The target is the ferredoxin-type protein NapF from Actinomycetes, and the binder is an antibody Fv. All structures and effects on binding here come from a prediction model, not from laboratory tests.

Target sequence: MAALTVTAACTACGACLLTCPTHALIPDAGRLRVRDDRCTRCGECVEICPADAIRLADDTAGHDGDTDPEETR

Starting design: VH: EVQLVESGGGLIQPGGSLRLSCVVSGFTIDKYLMSWIRQAPGKGLEWVSVIAVKRFTNYADSVKGRFTISRDSSQNTLYLQMNSLRAEDTAVYYCARFLVTDAAWGQGTLVTVSS VL: DIQMTQSPSPLSASVGDRVTITCQASQDIYYLLNWYQQKPGKAPKLLIHDAKSRAAGVPSRFSGSGSGTDFTFTISSLQPEDIATYYCQQFYSAPMTFGGGTKVEIK

Co-folded model of the target and the binder:
């Protein structure tokens, strides 16, 4: 169900918000919140984030040798 | 402690070129969304260009093909290369860092395009 | 591009008056709208983000409301230091366009 992970590297710059075609990223209490029901998992936000703070959740799901970040919410 | 300082403005003839610089301090430029905004004398604010990464650059229609935004992370500096300048490009040019709850602006640099 | 239409411009009011400025977006921008104040010879200053949230240090006489396409900025009691031009800006989609501005003057 979770579509994206926004890590602690995020600077809250809003680049992802401004480019998302379905507007699935919105500001909430000075952070970026993901509206999972709007996200199509297109990956544009991952590629444009200047802080490399966004990941598609299913790309790292539960089994690869790359461990889940401690910062996953 | 966040500061943005524009420079490189001046008087130039139509058709000329000019490169604006914005040196930033208090943050690392390559981790943020950076913008150029201009204001013609006595007129409103006009967004000119934005960069997050090389792939995420955007321009106002009025400057597409003539202006190029770039940055140099080692110098913590944002640039605006302005080519084929026209009288309507006369403005104060601001650099800005936008966040979802904040905005930091420089004091601007004046570009005058006049024959 | 999302076009932002501000009214009125200009606006004259007396000290102590309630001042209301409106901003209309050419499409639904949710609540992703900012308000800026610009005093002569100075860079703009963010007053309101996300339609209604005051930025740090902004006096409580400044407020914003609205969502969708219609937004309102209010100064509850105009002070002499509030002479400035006020701009809305959408923060919904690049390019982040501004309204045309509303110059507020004291009668």
């Amino acid at each position: 169900m979770a579509a994206l992970t926004v890590t602690a590297a995020c600077t809250a710059c809003g680049a992802c918000l401004l480019t998302c075609p379905t507007h699935a990223l919105i500001p909430d209490a000075g952070r970026l919140r993901v509206r999972d029901d709007r996200c199509t998992r297109c990956g544009e936000c991952v590629e444009i984030c200047p802080a490399d703070a966004i990941r598609l959740a299913d790309d790292t799901a539960g089994h690869d040798g790359d461990t889940d970040p401690e910062e996953t919410r | 402690e966040v500061q943005l300082v524009e420079s490189g403005g001046g008087l130039i003839q139509p058709g000329g070129s000019l490169r604006l610089s914005c040196v930033v301090s208090g943050f690392t430029i390559d981790k943020y969304l950076m913008s150029w905004i201009r204001q013609a004398p006595g007129k409103g604010l006009e967004w000119v260009s934005v960069i997050a990464v090389k792939r995420f650059t955007n321009y106002a229609d009025s400057v597409k093909g003539r202006f190029t935004i770039s940055r140099d992370s080692s110098q913590n500096t944002l640039y605006l290369q302005m080519n084929s300048l026209r009288a309507e490009d006369t403005a104060v040019y601001y650099c800005a860092r936008f966040l979802v709850t904040d905005a930091a602006w420089g004091q601007g640099t004046l570009v005058t395009v006049s024959s | 591009d999302i076009q932002m239409t501000q009214s009125p411009s200009p606006l004259s009011a007396s000290v102590g008056d309630r001042v209301t400025i409106t901003c209309q977006a050419s499409q639904d921008i949710y609540y992703l709208l900012n308000w800026y104040q610009q005093k002569p010879g100075k860079a703009p200053k963010l007053l309101i983000h996300d339609a209604k949230s005051r930025a740090a240090g902004v006096p409580s006489r400044f407020s914003g409301s609205g969502s969708g396409t219609d937004f309102t900025f209010t100064i509850s009691s105009l002070q002499p230091e509030d002479i400035a031009t006020y701009y809305c800006q959408q923060f919904y989609s690049a390019p982040m366009t501004f309204g045309g501005g509303t110059k507020v003057e004291i009668k």

Numbering runs sequentially along each chain. Binder residues are marked VH or VL, and unmarked residues are the target's.

VH covers the Thr11–Cys13 loop, helical Ala15, Thr19 and Ile48, and Pro50, with VH Arg55 pairing with Glu44 and Glu47. VL lies over Leu18, His23 and the strand residues Ile26 and Pro27. This is the first working design.

## Variant 1

VH p.Leu33Glu replaces a contact with Cys13 and Ala15, and VH p.Phe56Trp one with Thr19 and Ile48. In their presence, predicted binding appears greatly diminished. No reliable pose emerges. Burying a charge or crowding the helices could be responsible.

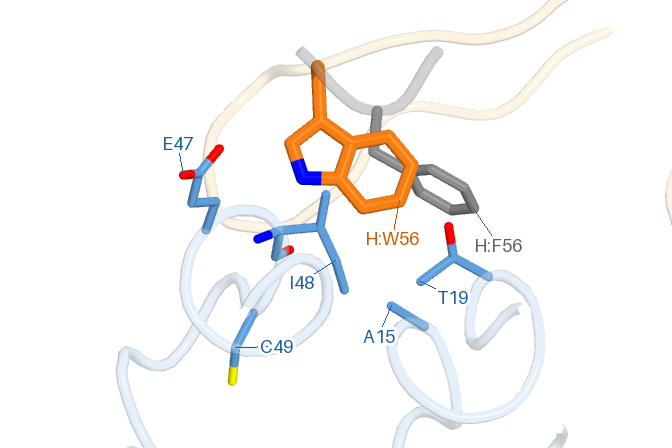
VH p.Phe56Trp near Thr19 and Ile48, overlaid on the earlier pose, with the old side chain gray, the new orange and the target blue. The close-ups each come from a single predicted structure, whose polar contacts are dashed; some don't hold up in repeat predictions, and the text doesn't count them.

## Variant 2

VL p.Tyr31Ala removes a hydrogen bond to the Pro27 backbone, VL p.Leu32Pro alters a Pro27 contact, and VL p.Phe91Thr replaces a ring against Gly14 and Leu18. Relative to the working design, modelled binding deteriorates sharply. VL Pro32 still meets Pro27, but the other two lose steady contact, probably being too short.

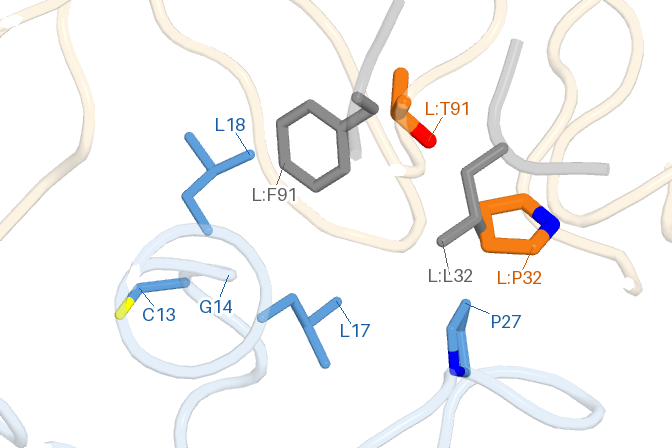
VL p.Phe91Thr and p.Leu32Pro near Gly14, Leu18 and Pro27.

## Variant 3

VL p.Tyr30Ser changes the residue against Ile26, and VL p.Phe91Asn the one against Gly14 and Leu18. Predicted binding is worse than the working design's. The serine makes no lasting contact, the asparagine only grazes Leu18, and VL Ala94 loses its backbone hydrogen bond there. Small polar groups seem poor cover for these nonpolar surfaces.

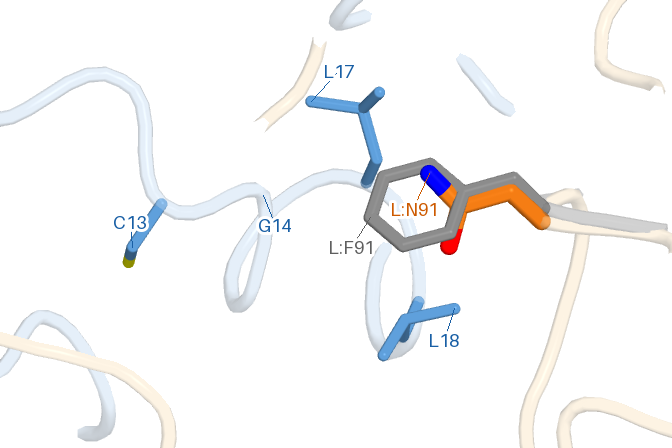
VL p.Phe91Asn near Gly14 and Leu18.

## Variant 4

VH p.Leu99Trp, VL p.Tyr30Gln and VL p.Tyr31Asn alter contacts with Cys13, Ile26 and Pro27, respectively. With these, computed binding appears much diminished. The new residues hydrogen-bond to the backbone at Thr11, His23 and Pro27, but packing on Cys13, Ile26, Thr19 and Pro50 is lost. The polar bonds apparently do not compensate.

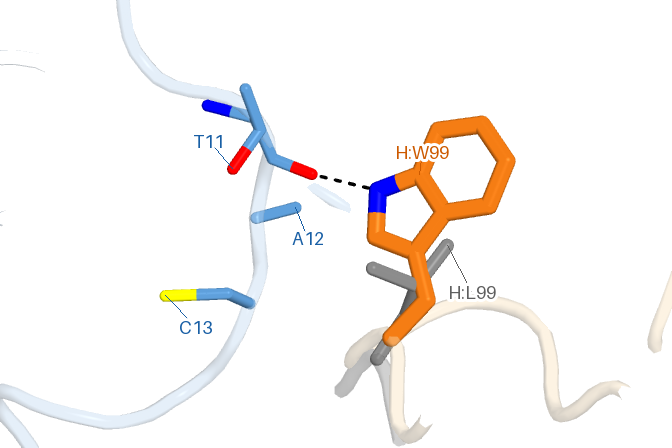
VH p.Leu99Trp beside Thr11, Ala12 and Cys13.

## Variant 5

VH p.Asp30Glu and VL p.Ser93Val change residues that skim Pro50 and Leu18/His23, respectively, while VL p.Phe91Trp enlarges the ring on Gly14 and Leu18. Modelled binding deteriorates. The first two stay peripheral. The tryptophan keeps Gly14 but loses Leu18, as does VL Ala94's hydrogen bond, suggesting an awkward fit.

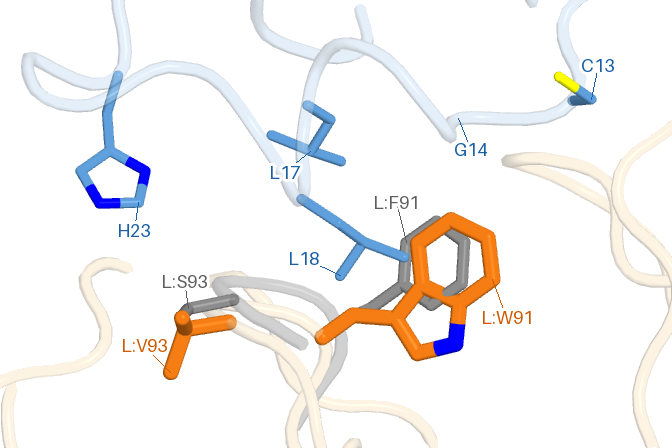
VL p.Phe91Trp and p.Ser93Val near Gly14, Leu18 and His23.

## Variant 6

VH p.Ala52Ser and VH p.Val53Leu change two residues resting on Pro50, the valine also on Ile48. Binding is predicted to be worse than before. The serine touches only lightly, the leucine disengages, and VH Arg55 loses Glu47. This corner may have little room for longer side chains at VH 53.

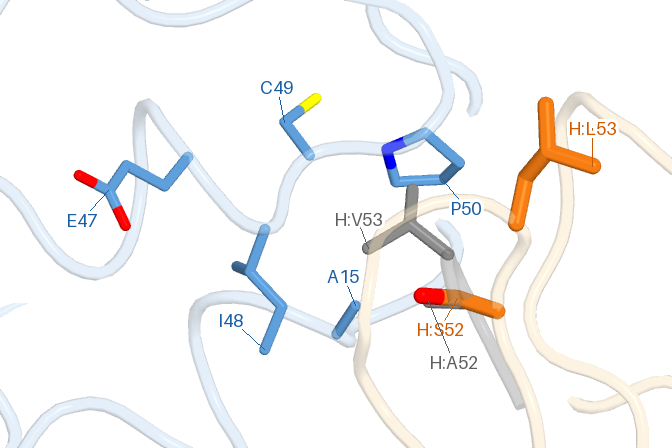
VH p.Val53Leu and p.Ala52Ser near Ile48 and Pro50.

## Variant 7

VL p.Tyr31Phe drops the hydroxyl from a residue hydrogen-bonded to Pro27's backbone, and VL p.Tyr92Trp enlarges the ring on His23. In their presence, predicted binding appears enhanced, and both carry forward. VL Phe31 lies against Pro27, while VL Trp92 retains both packing and a hydrogen bond with His23. Aromatic faces likely suit these two target rings.

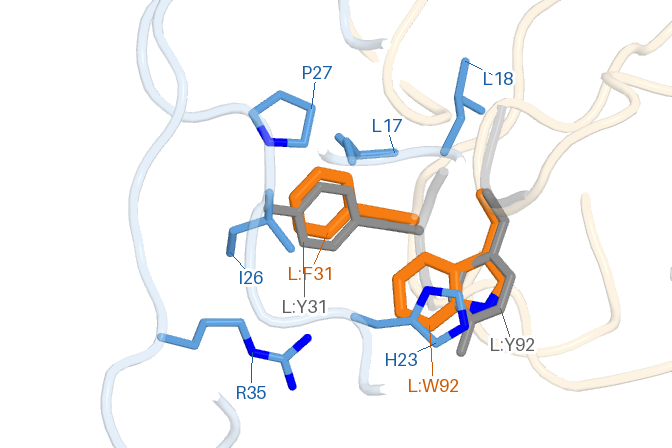
VL p.Tyr92Trp and p.Tyr31Phe near His23 and Pro27.

## Variant 8

VH p.Phe56Tyr adds a hydroxyl by Thr19 and Ile48, and VH p.Leu99Asp puts a charge where leucine meets Ala12 and Cys13. Modelled binding deteriorates severely. The pose is too uncertain for contacts to explain why.

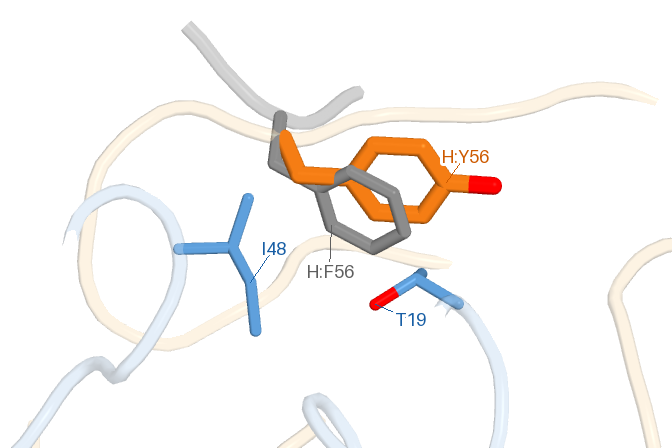
VH p.Phe56Tyr near Thr19 and Ile48, overlaid on the earlier pose.

## Variant 9

VH p.Val53Ser changes the Ile48 and Pro50 contact, VH p.Val100Leu lengthens a residue touching Ala12, Pro27 and Leu32, and VL p.Tyr30Glu replaces the ring on Ile26. Predicted binding is better than the working design's, so all three are kept.

VH Ser53 hydrogen-bonds to Ile48's backbone. VH Leu100 keeps the backbone bond to Ala12 and additionally reaches Leu17 and Arg31. VL Glu30 forms salt bridges with Arg35 and Arg38. Fuller packing and complementary charge plausibly share the gain.

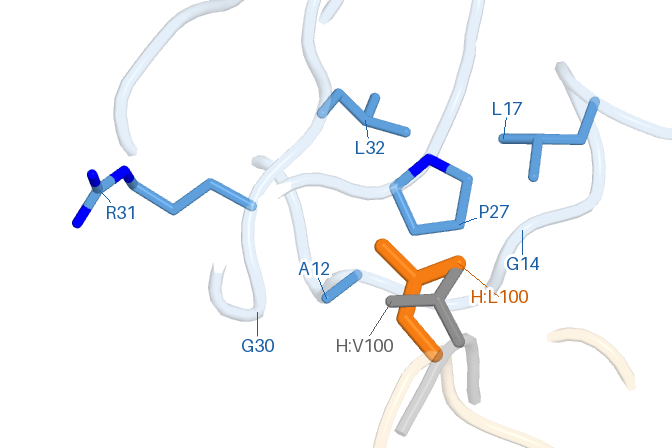
VH p.Val100Leu among Ala12, Leu17, Pro27, Arg31 and Leu32.

## Variant 10

VH p.Leu33Pro alters the Cys13 and Ala15 contact, VH p.Phe56Tyr the ring on Leu18, Thr19 and Ile48, and VH p.Leu99Asp another Cys13 contact. Computed binding appears essentially unaffected, and the working design stays. The earlier contacts hold, the proline adds Leu18, and the tyrosine hydrogen-bonds to its backbone. The latter two mutations also made up variant 8, so their effect seems to depend on context.

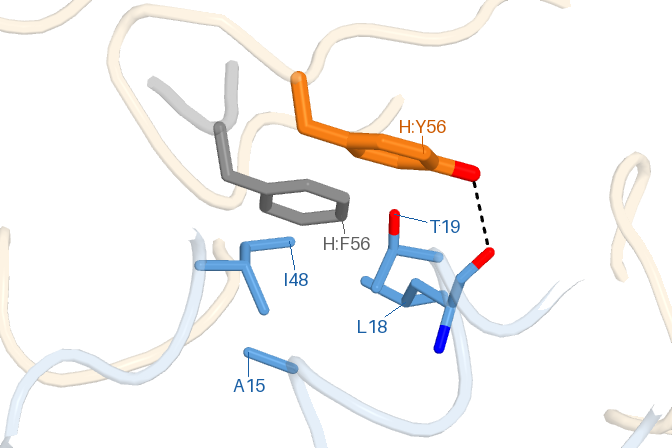
VH p.Phe56Tyr near Leu18, Thr19 and Ile48.

## Variant 11

VH p.Leu33Phe enlarges the residue on Cys13 and Ala15, VH p.Arg55Phe replaces one now only brushing Glu47 and Ile48, and VL p.Phe31Trp expands the ring on Ile26 and Pro27. Modelled binding persists about unchanged, and none is retained. VH Phe33 adds Leu18, VH Phe55 finds no stable partner, and VL Trp31 keeps only Ile26. Gains and losses may cancel.

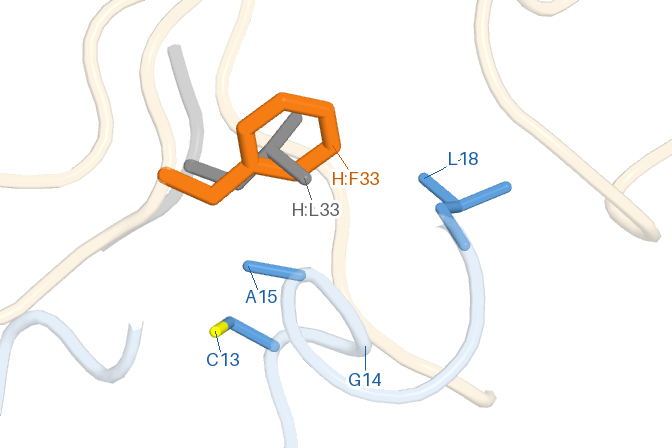
VH p.Leu33Phe near Cys13, Ala15 and Leu18.

## Variant 12

VH p.Leu99Lys changes a Cys13 contact, while VL p.Phe31Leu and VL p.Phe91Leu remove the rings on Ile26/Pro27 and Gly14/Leu18. Predicted binding is worse than the working design's. All three contacts fade or vanish, and VL Glu30 loses Arg35. Hydrophobicity alone seems insufficient at the VL positions without a ring's reach.

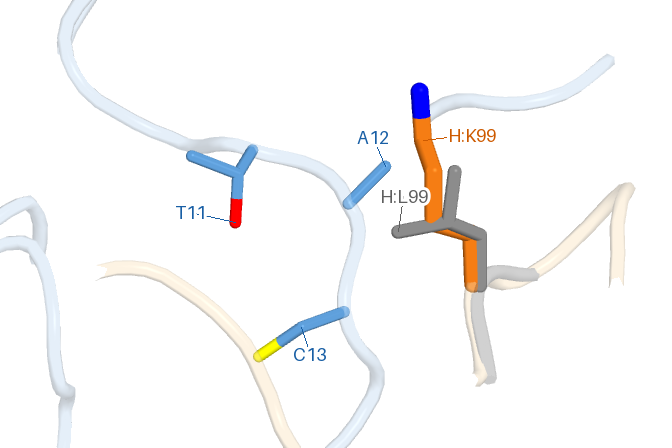
VH p.Leu99Lys beside Thr11, Ala12 and Cys13.

## Variant 13

VH p.Ala52Glu, VH p.Leu99Met and VL p.Trp92His alter contacts with Pro50, Cys13 and His23, respectively. With these, computed binding appears largely unaffected, and the working design stands. The glutamate shifts to Ile48, the methionine holds Cys13, and the histidine meets His23 without a hydrogen bond. A new salt bridge from VH Lys54 to Asp52 may offset the losses.

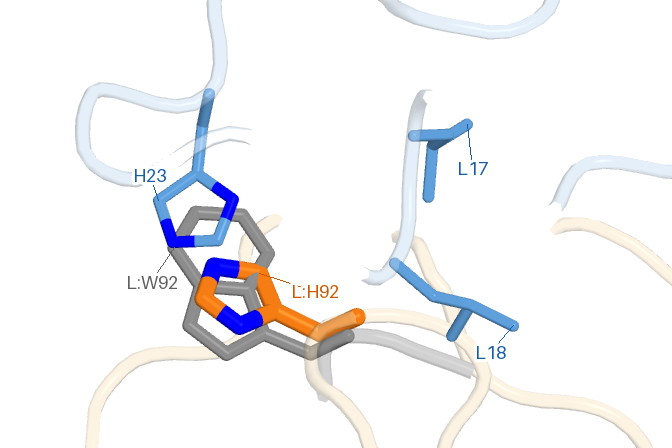
VL p.Trp92His near Leu17, Leu18 and His23.

## Variant 14

VH p.Thr101Gly changes a residue skimming Gly30, while VL p.Ser93Glu and VL p.Ala94Leu change two at the edge of Leu18. Modelled binding improves, and all three join the working design. VL Leu94 now packs against Leu18, though VL Met96 lets go, and the other two remain marginal. Neighbouring VH Leu100 gains Gly14 and Gly30, perhaps because glycine frees its loop. No single mutation can be credited.

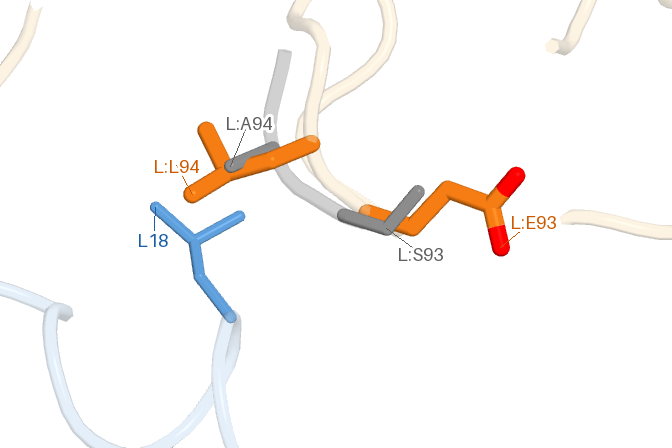
VL p.Ala94Leu and p.Ser93Glu beside Leu18.

## Variant 15

VH p.Leu99Trp enlarges the residue on Cys13, and VL p.Phe91Leu removes the ring on Gly14 and Leu18. Binding is predicted to be worse than the working design's. Both new residues only graze the target, although VL Met96 regains Leu18. The indole may fit the loop poorly, and the leucine again seems to fall short.

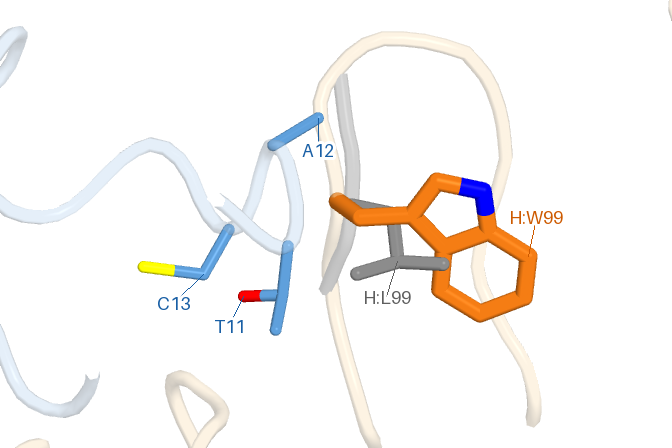
VH p.Leu99Trp beside Thr11, Ala12 and Cys13.

## Variant 16

VH p.Asp30Ser changes a slight Pro50 contact, VH p.Leu99Arg a Cys13 contact, and VL p.Phe91Tyr the ring on Gly14 and Leu18. In their presence, predicted binding appears about the same, so none is adopted. The serine stays peripheral, the arginine hydrogen-bonds to Thr11's backbone, and the tyrosine moves onto Leu17. Keeping a six-membered ring may preserve the fit.

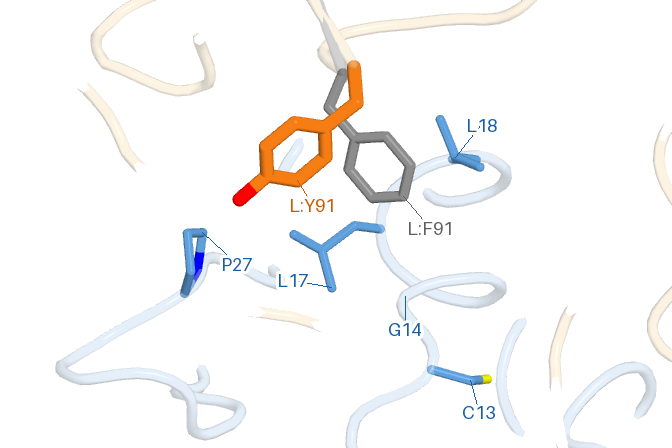
VL p.Phe91Tyr near Gly14, Leu17 and Leu18.

## What the predictions favor

The best design is variant 14, which includes the mutations of variants 7 and 9. It has a confidently modelled interface and is predicted to bind far better than the start.

Final design: VH: EVQLVESGGGLIQPGGSLRLSCVVSGFTIDKYLMSWIRQAPGKGLEWVSVIASKRFTNYADSVKGRFTISRDSSQNTLYLQMNSLRAEDTAVYYCARFLLGDAAWGQGTLVTVSS VL: DIQMTQSPSPLSASVGDRVTITCQASQDIEFLLNWYQQKPGKAPKLLIHDAKSRAAGVPSRFSGSGSGTDFTFTISSLQPEDIATYYCQQFWELPMTFGGGTKVEIK

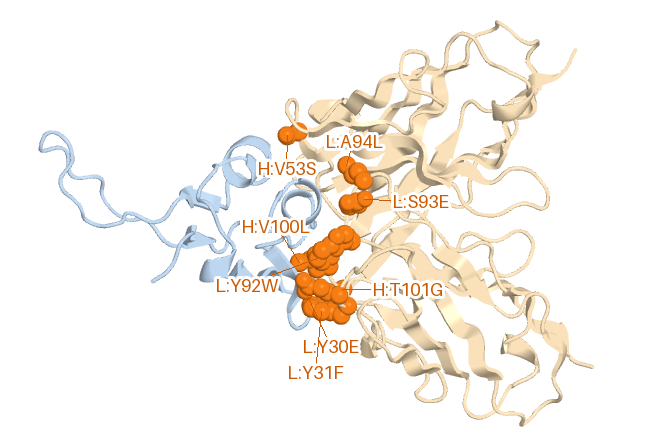
The final complex, with the target pale blue, the binder pale orange and side chains differing from the start as orange spheres.

Every variant combines mutations, so individual preferences are inferences. The predictions favor a nonpolar centre: leucine at VH 100 reaching between Ala12, Leu17, Pro27 and Leu32, leucine at VL 94 on Leu18, and an uncharged residue at VH 33 over Cys13 and Ala15. Aromatic rings suit VL 91 at Gly14 and Leu18, VL 31 at Ile26 and Pro27, VL 92 at His23, and VH 56 at Thr19 and Ile48.

Around that centre, they favor glutamate at VL 30 facing Arg35 and Arg38, and a small hydrogen-bond donor at VH 53 for Ile48's backbone. Leucine serves at VH 99, where some other residues are tolerated in context.

They disfavor variants that lose the ring at VL 31 or VL 91, carry tryptophan at VL 91 or VH 99, or combine glutamate at VH 33 with tryptophan at VH 56.